Nanobody substitutions against a bacterial ketopantoate reductase family protein

The target is a bacterial ketopantoate reductase family protein, possibly just one domain of it: MVNVGINQTSAILRAPYNVFQSVPSSYEWAEATMREVVALSQKIGANLTEEDVASFRPILHNMSPNGKTSMLQDVEAGRKTEVEYLAGTVIELGKKYGVSTPINEQLYKIIRIMEDMKTH

The starting binder is a nanobody (VHH): QVQLVESGGGLVQPGRSLRLSCAASGYDFKDELMAWYRQAPGKQRELVASILEDIIIRYADSVKGRFTISRDNGKNTVYLQMNSLKPEDTAVYYCNVKEEDYWGQGTQVTVSS

Modelled complex:
């Protein structure tokens, strides 16, 4: 869940952890992305909750401000990312269980565009 | 015939690590909610961790930050990495496919000095 929210948002923003620590709307976007996973988990019976989303705030505030997610590092290196196993999986499961995943759909599109720009 | 086989249990000292494995056969669990449960003597079986894909992961509060659940779909196997083990982690650990209610035979973990 946290990698779905933080890694993908950091990749499209080109944002080290300090952006999430200092720009509330960046973290609010990541949380909104994670809430799609929460909704999906409720349909599946995994029963993640808003408390699980909130549990990552103190962890994130303790991370190195100049640190980068693995997905941001992949983007910067021109490598393929793991977007298929993050947003791609959320979208696939959303279709299977009838859960709307619009934020992950946009993240998927943006990250795929970024990847394809590198191969040209 | 579906089989779930747990392995990797044993006797270890507090603060040490173990890695449990659950190998599934006769069933492809890549789209299933997989779980580790544990049962200590005289206690009810409790959820330790669950995983669906690599994105829907839940832990019991008592193991958060110490245990990590993972899966390898190529090997049809689910893992439980148990770090910083405590005596209260002593139990039989069971692998489960939640929707099909399949269970393994369990593997014993004993944490004692």
């Amino acid at each position: 869940m946290v990698n779905v929210g933080i890694n993908q948002t950091s990749a499209i923003l080109r944002a080290p952890y300090n952006v999430f620590q200092s720009v509330p709307s960046s973290y609010e976007w990541a949380e909104a992305t994670m809430r799609e996973v929460v909704a999906l988990s409720q349909k599946i019976g995994a029963n993640l909750t808003e408390e699980d989303v909130a549990s990552f705030r103190p962890i994130l505030h303790n991370m190195s401000p100049n640190g980068k997610t693995s997905m941001l590092q992949d983007v910067e290196a021109g490598r393929k990312t793991e977007v298929e196993y993050l947003a791609g999986t959320v979208i696939e499961l959303g279709k299977k269980y009838g859960v709307s995943t619009p934020i992950n759909e946009q993240l998927y599109k943006i990250i795929r565009i970024m990847e394809d720009m590198k191969t040209h | 015939q579906v089989q779930l086989v747990e392995s990797g249990g044993g006797l270890v000292q507090p603060g040490r690590s173990l890695r449990l494995s659950c190998a599934a056969s006769g069933y492809d669990f890549k789209d299933e909610l997989m779980a580790w449960y544990r049962q200590a003597p005289g206690k009810q079986r409790e959820l330790v961790a669950s995983i669906l894909e690599d994105i829907i992961i839940r832990y019991a509060d008592s193991v958060k930050g110490r245990f990590t659940i993972s899966r390898d779909n190529g090997k049809n196997t689910v893992y439980l990495q148990m770090n910083s083990l405590k005596p209260e982690d002593t139990a039989v650990y069971y692998c489960n496919v939640k929707e099909e209610d399949y269970w393994g035979q369990g593997t014993q973990v004993t944490v004692s000095s």

The site is a mostly helical part of the target. It includes nonpolar residues such as Val37, Leu40, Ile44 and Leu93, charged ones such as Asp52, Glu92 and Lys96, and a loop from Gly45 to Leu48. Residues are numbered sequentially along each chain, not by an antibody scheme.

Every structure and every effect on binding here comes from computation, and none has been measured. Each design is compared with its parent, the best sequence up to that point.

The first design combines L33V in CDR1 with I56V in CDR2, and it is a drop, predicted to bind the target worse. Both substitutions remove a carbon from a nonpolar side chain. Neither the starting nanobody nor this variant can be placed reliably on the target, so there are no contacts to explain the loss.

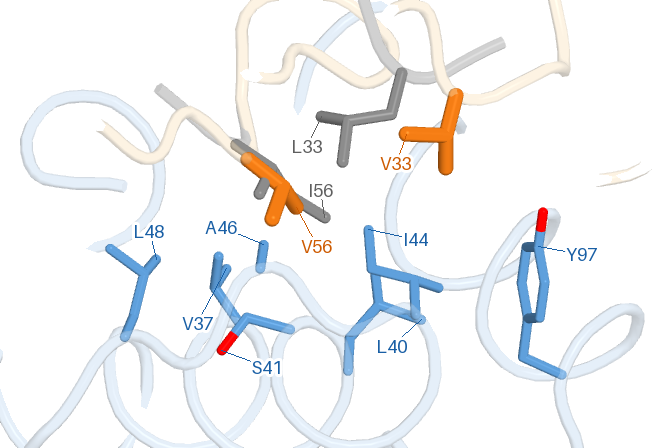
L33V and I56V with target residues including Val37, Leu40, Ile44 and Leu48, showing old side chains in gray, new ones in orange and the target's residues in blue. In every panel, a dashed line is a polar contact in that particular model; the text goes by what most predictions agree on, which may be fewer bonds.

If the binder is given D31N, it is expected to bind about as well as before. This CDR1 substitution keeps the shape of aspartate and removes its charge. The binding position is still uncertain, and the parent stays.

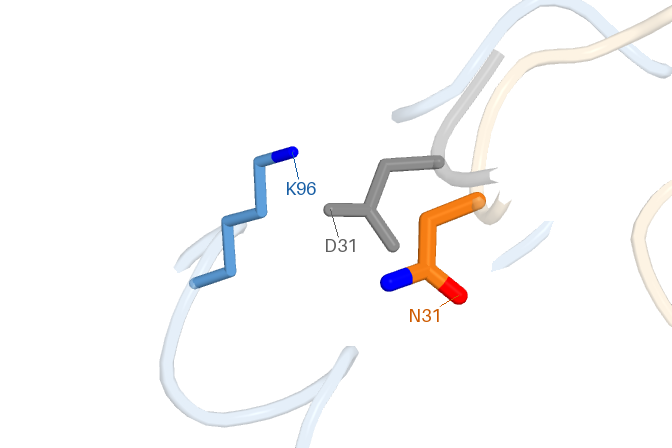
D31N with the target's Lys96.

The D31E variant also keeps roughly the same predicted affinity. Glutamate retains the negative charge and holds it one carbon farther out. With no dependable model of the complex, this says little about what the position needs, and Asp31 remains.

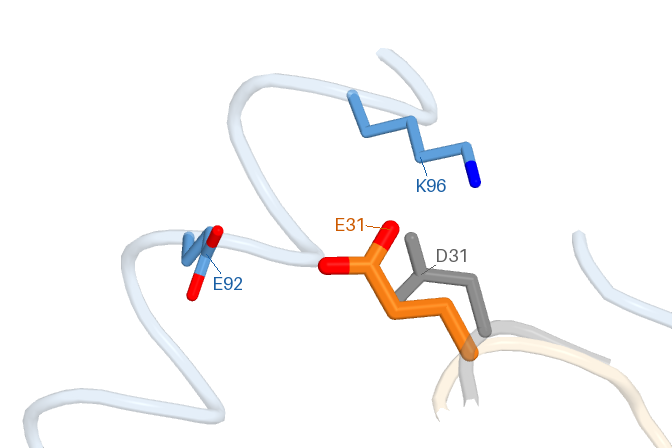
D31E with the target's Glu92 and Lys96.

As a result of L33P, predicted affinity is lost. Proline constrains the backbone and lacks an amide hydrogen, which could disturb CDR1, though no reliable contacts are available to check that idea. The binder keeps Leu33.

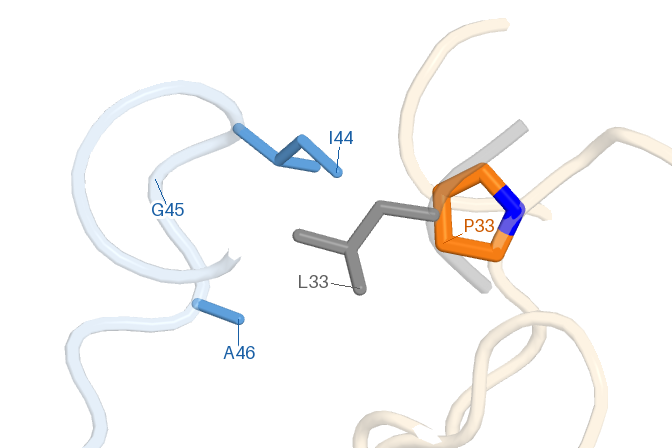
L33P with the target's Ile44, Gly45 and Ala46.

With I56V and R58M together, affinity is expected to decrease. These substitutions shorten one CDR2 side chain and take the positive charge from another. The placement remains unresolved and the two effects cannot be separated, so both are set aside.

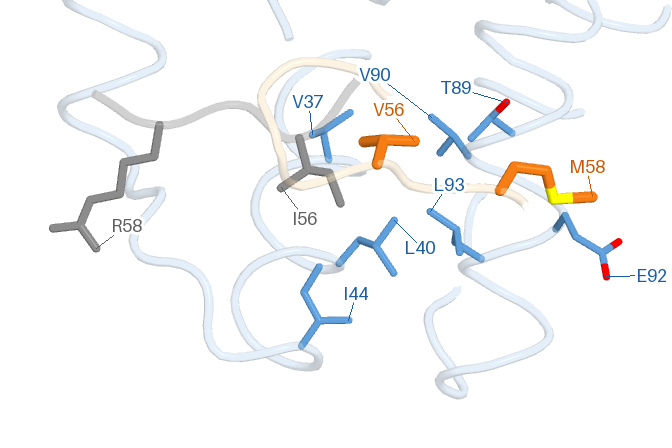
I56V and R58M with target residues including Val37, Leu40, Ile44 and Leu93.

The I57K variant is expected to bind worse. It exchanges a branched, nonpolar CDR2 residue for a long, charged one. Without a trustworthy binding position the cause is unknown, and the starting sequence is still the parent.

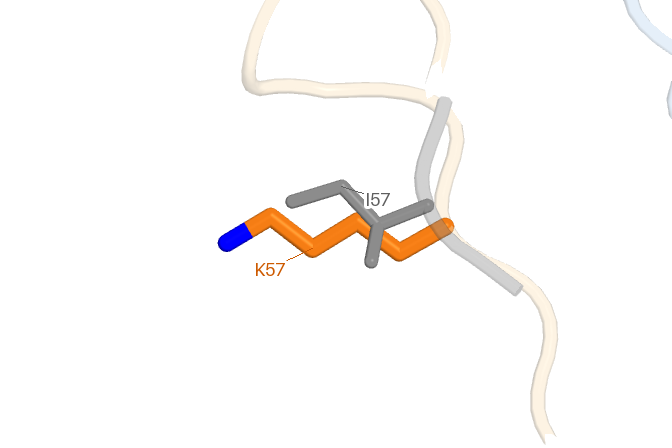
I57K, with no target residue close enough to be drawn.

Given L52V, the binder is predicted to bind better. The complex now has a credible arrangement, with the binder's Val52 in CDR2 resting against the target's Ile44 and Leu93. Valine is compact and branches close to the backbone, so it may fit this nonpolar surface more easily or help set the shape of the loop. This design becomes the parent.

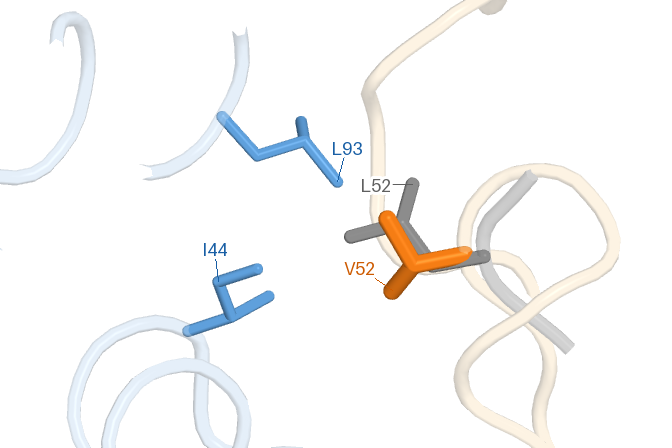
L52V with the target's Ile44 and Leu93.

The D31L variant of this new parent loses a great deal of predicted affinity. The binder's Asp31 lies against the target's Lys96 and forms a salt bridge with it, which leucine cannot do, and the variant no longer has a reliable placement. The charge pair may be helping to hold this particular parent in position, so Asp31 stays.

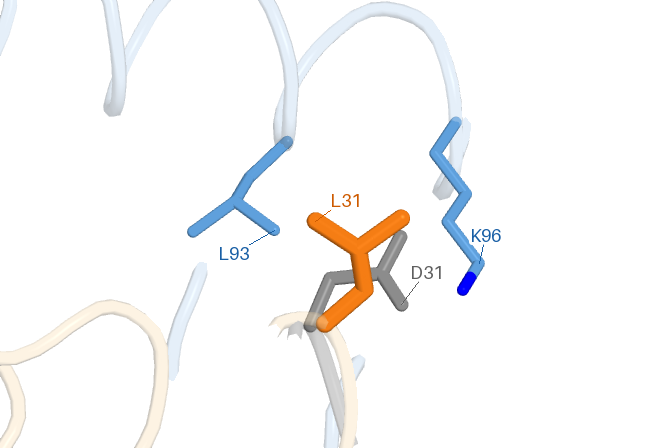
D31L laid onto the parent's pose, with the target's Leu93 and Lys96.

As a result of R58K, predicted affinity is gained. In the parent, Arg58 of CDR2 only grazes the target's Ala46, Asn47 and Leu48. Lys58 settles against Leu48 and forms a salt bridge with the target's Asp52, and the binder shifts on the target. Both side chains are positive, so the benefit probably lies in geometry: the slimmer lysine can lay its carbon chain on the leucine while its tip reaches the acid. R58K is carried forward.

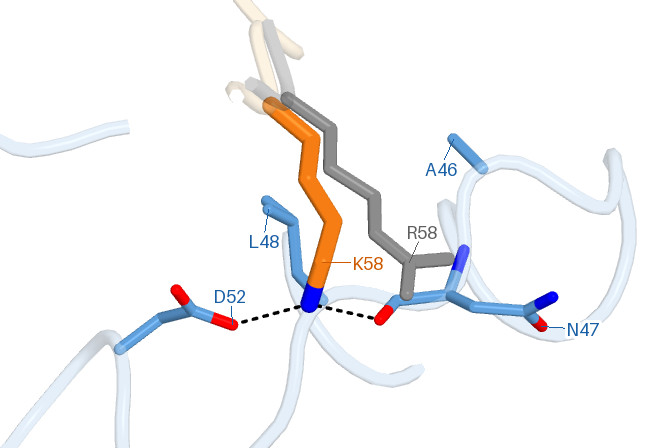
R58K with the target's Ala46, Asn47, Leu48 and Asp52.

With I56V alone, affinity is predicted to decrease. The binder's Ile56 touches the target's Val37, Leu40, Ser41 and Leu48, while valine reaches only Ser41 and Leu48. Removing one carbon seems to leave a nonpolar hollow underfilled, which is consistent with the two earlier designs containing I56V. The parent is unchanged.

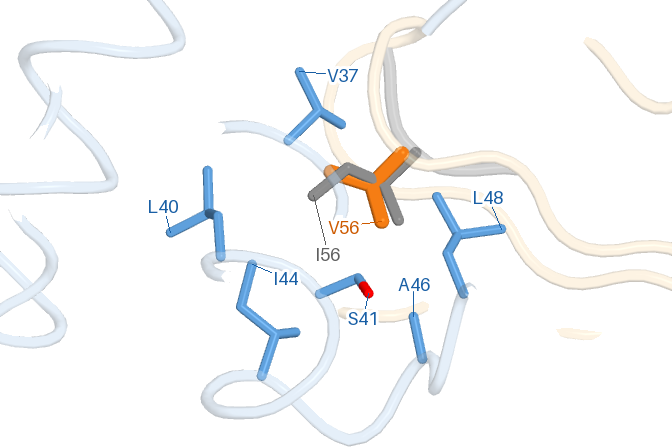
I56V with the target's Val37, Leu40, Ser41, Ile44, Ala46 and Leu48.

The variant carrying D31V and K98F is predicted to bind far worse. The parent's Asp31 contacts the target's Leu93 and Lys96, with a salt bridge to the latter, while Lys98 in CDR3 has no consistent partner on the target. The variant cannot be placed with confidence. Losing the bridge could matter, but so could a bulky aromatic ring in CDR3, and neither substitution is kept.

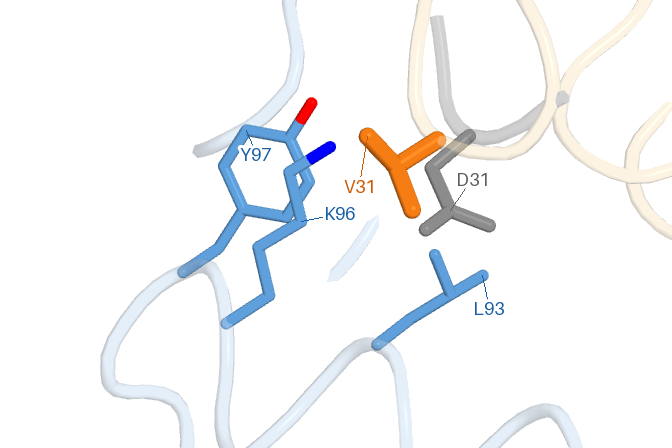
D31V laid onto the parent's pose, with the target's Leu93, Lys96 and Tyr97.

If the binder is given D31N and I55R, it is expected to bind much more weakly. Ile55 in CDR2 nestles among the target's Val4, Thr89 and Val90, and its backbone forms a hydrogen bond with that of the target's Met1. Arginine brings a charge to this largely nonpolar spot, while Asn31 gives up the salt bridge to Lys96. Either could explain why the complex loses its defined arrangement, and the parent stands.

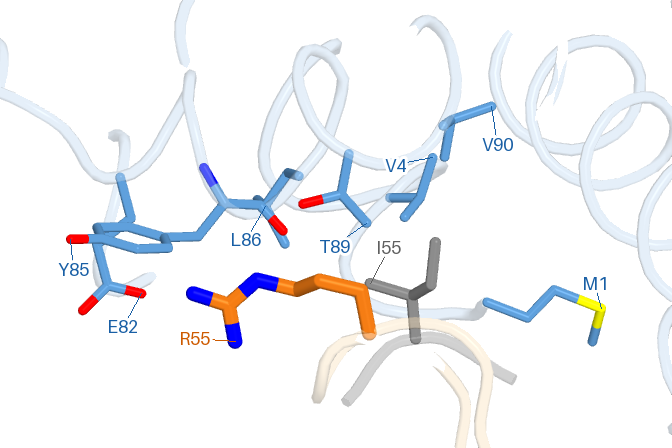
I55R with target residues including Met1, Val4, Thr89 and Val90.

The L33G variant loses much of its predicted affinity. The binder's Leu33 covers the target's Gly45 and Ala46, small residues that leave the loop's backbone accessible. Glycine has no side chain to cover them and makes CDR1 more flexible, which may be why no reliable placement survives. Leu33 is retained.

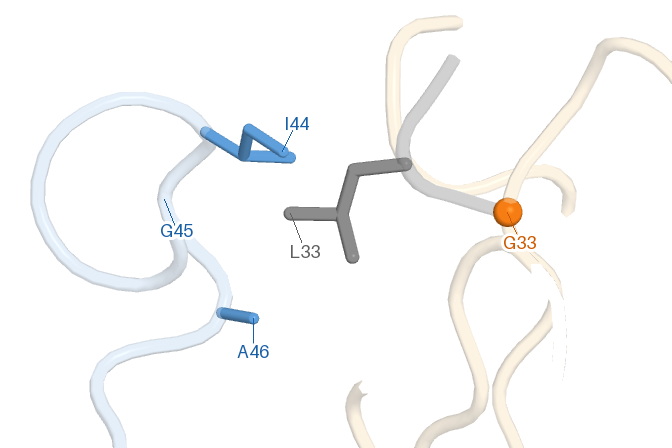
L33G with the target's Ile44, Gly45 and Ala46.

As a result of D31L and I56M together, predicted affinity is gained, and this design becomes the parent. The binder's Met56 keeps the isoleucine's contacts with the target's Val37, Leu40, Ser41 and Leu48 and adds Ile44 and Ala46. Leu31 gives up Lys96 and its salt bridge, staying on the target's Leu93 and also meeting Glu92. Elsewhere, the binder's Asp54 gains a backbone hydrogen bond to the target's Asn3, and Val52 loses touch with Ile44.

The long, flexible methionine plausibly fills the hollow more completely, and a better-seated CDR2 might make the Lys96 bridge dispensable. However, I56M is never tested alone, and the earlier D31L design had a parent without Lys58. The gain belongs to the pair, and it shows that a substitution's effect can depend on the sequence around it.

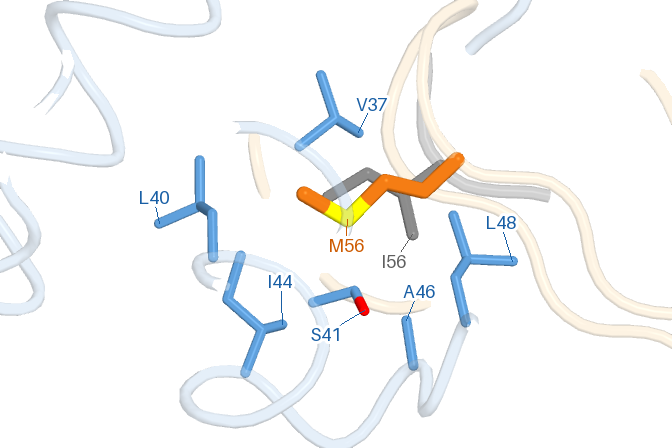
I56M with the target's Val37, Leu40, Ser41, Ile44, Ala46 and Leu48.

With L33Y, affinity is expected to fall steeply. Tyrosine touches the same target residues that the binder's Leu33 now does, namely Ile44, Gly45 and Ala46, but Met56 loses its contact with Ala46. The larger ring may crowd the loop and disturb its neighbor's fit, although that small change in contacts hardly accounts for so large a loss. The parent keeps leucine.

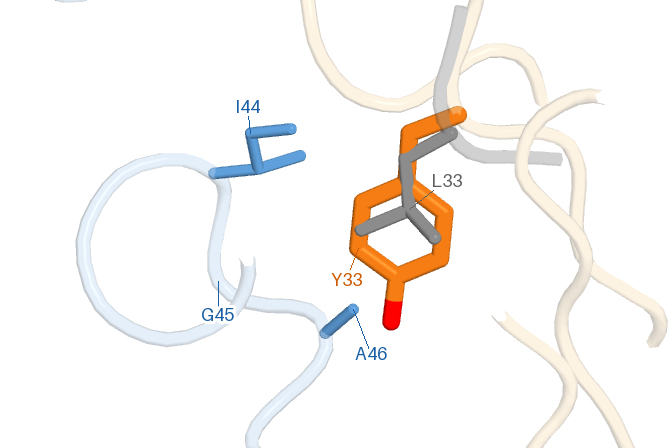
L33Y with the target's Ile44, Gly45 and Ala46.

The variant with L33Y and I55M is another drop, predicted to bind far worse. Tyr33 meets the target's Gly45 and Ala46 but misses Ile44. Met55 preserves the backbone bond to Met1 and the contacts with Val4, Thr89 and Val90, but loses the target's Leu86. The binder's Val52 regains Ile44, while Asp54 loses its bond to Asn3. Since L33Y is already very costly alone, we learn only that I55M does not rescue it.

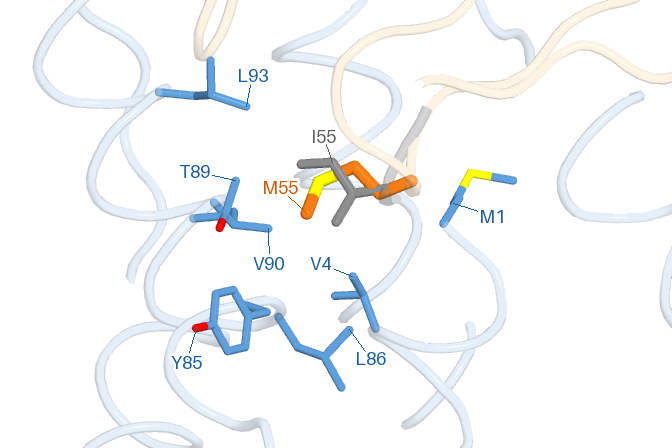
I55M with target residues including Met1, Val4, Leu86, Thr89 and Val90.

Given L33R and K98R, the binder is predicted to bind far worse. The first puts a long, charged side chain where leucine meets the target's Ile44, Gly45 and Ala46. The second conserves the charge at a CDR3 position with no lasting target contact. The complex becomes uncertain again, and L33R is the likelier cause, though it is not isolated. Both are discarded.

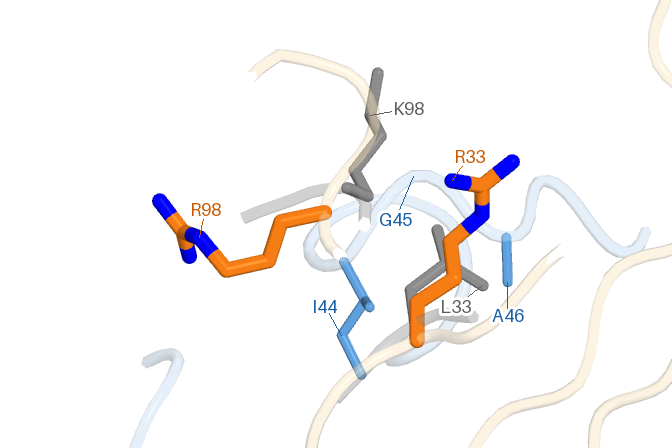
L33R and K98R laid onto the parent's pose, with the target's Ile44, Gly45 and Ala46.

The E100K variant keeps about the same predicted affinity. Neither glutamate nor lysine at this CDR3 position makes a stable contact with the target, which probably explains why a full charge reversal matters so little. Glu100 stays.

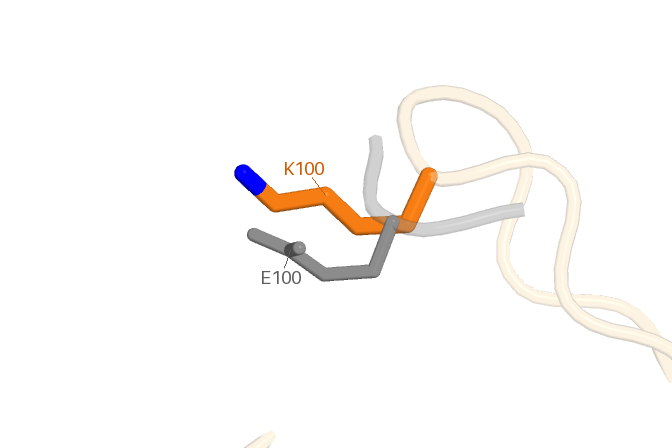
E100K, with no target residue close enough to be drawn.

As a result of I57V, predicted affinity is neither clearly gained nor lost. Both side chains merely brush the target's Leu48, so the missing carbon seems to do little at the interface, unlike the one next door at position 56. The parent is retained.

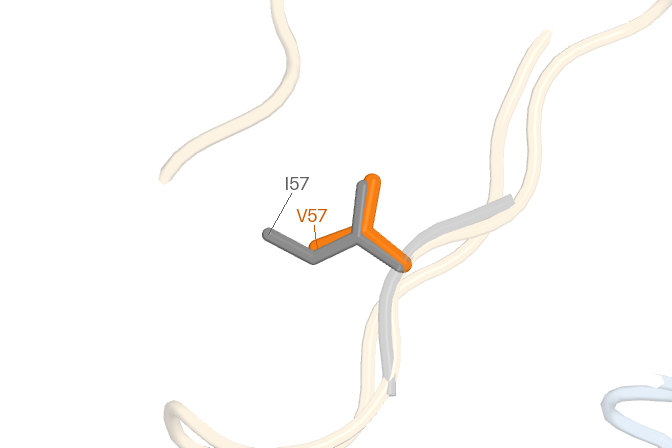
I57V, with no target residue close enough to be drawn.

The best design overall carries D31L, L52V, I56M and R58K: QVQLVESGGGLVQPGRSLRLSCAASGYDFKLELMAWYRQAPGKQRELVASIVEDIMIKYADSVKGRFTISRDNGKNTVYLQMNSLKPEDTAVYYCNVKEEDYWGQGTQVTVSS

It is predicted to bind far better than the starting nanobody, although confidence in its modelled interface is only moderate.

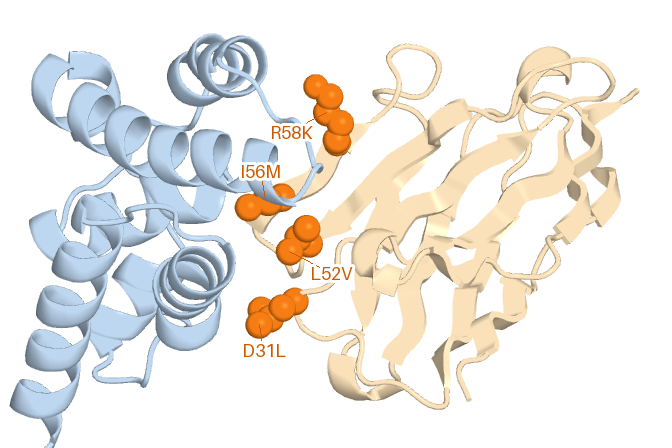
The whole final complex, with the target in pale blue, the binder in pale orange and the side chains that differ from the start as orange spheres.

Against this target, the predictions favor an interface carried by CDR2 with support from CDR1. Position 56 appears to need a nonpolar side chain long enough to reach the target's Val37 and Leu40: methionine serves in the best design, and valine falls short. Ile55 covers a second patch at Val4, Leu86, Thr89 and Val90. Around it, the binder's Glu53 rests on Thr89, and backbone hydrogen bonds link Asp54 and Ile55 to the target's Asn3 and Met1. Lysine is favored over arginine at 58, where it lies on Leu48 and pairs with the target's Asp52. Valine is favored over leucine at 52, although its direct contacts do not persist in the final model.

In CDR1, the predictions favor a medium-sized nonpolar residue at 33, with leucine lying over the target's Ile44, Gly45 and Ala46. Position 31 depends on context: aspartate pairs with Lys96 in the intermediate designs, and leucine against Glu92 and Leu93 is favored only in the design that also has Met56 and Lys58. Position 100 tolerates a charge reversal, and 57 tolerates valine. The changes to avoid are shortening residue 56, putting glycine, proline or tyrosine at 33, and lysine at 57. Arginine at 33 or 55 also looks risky, though each appears only alongside another substitution.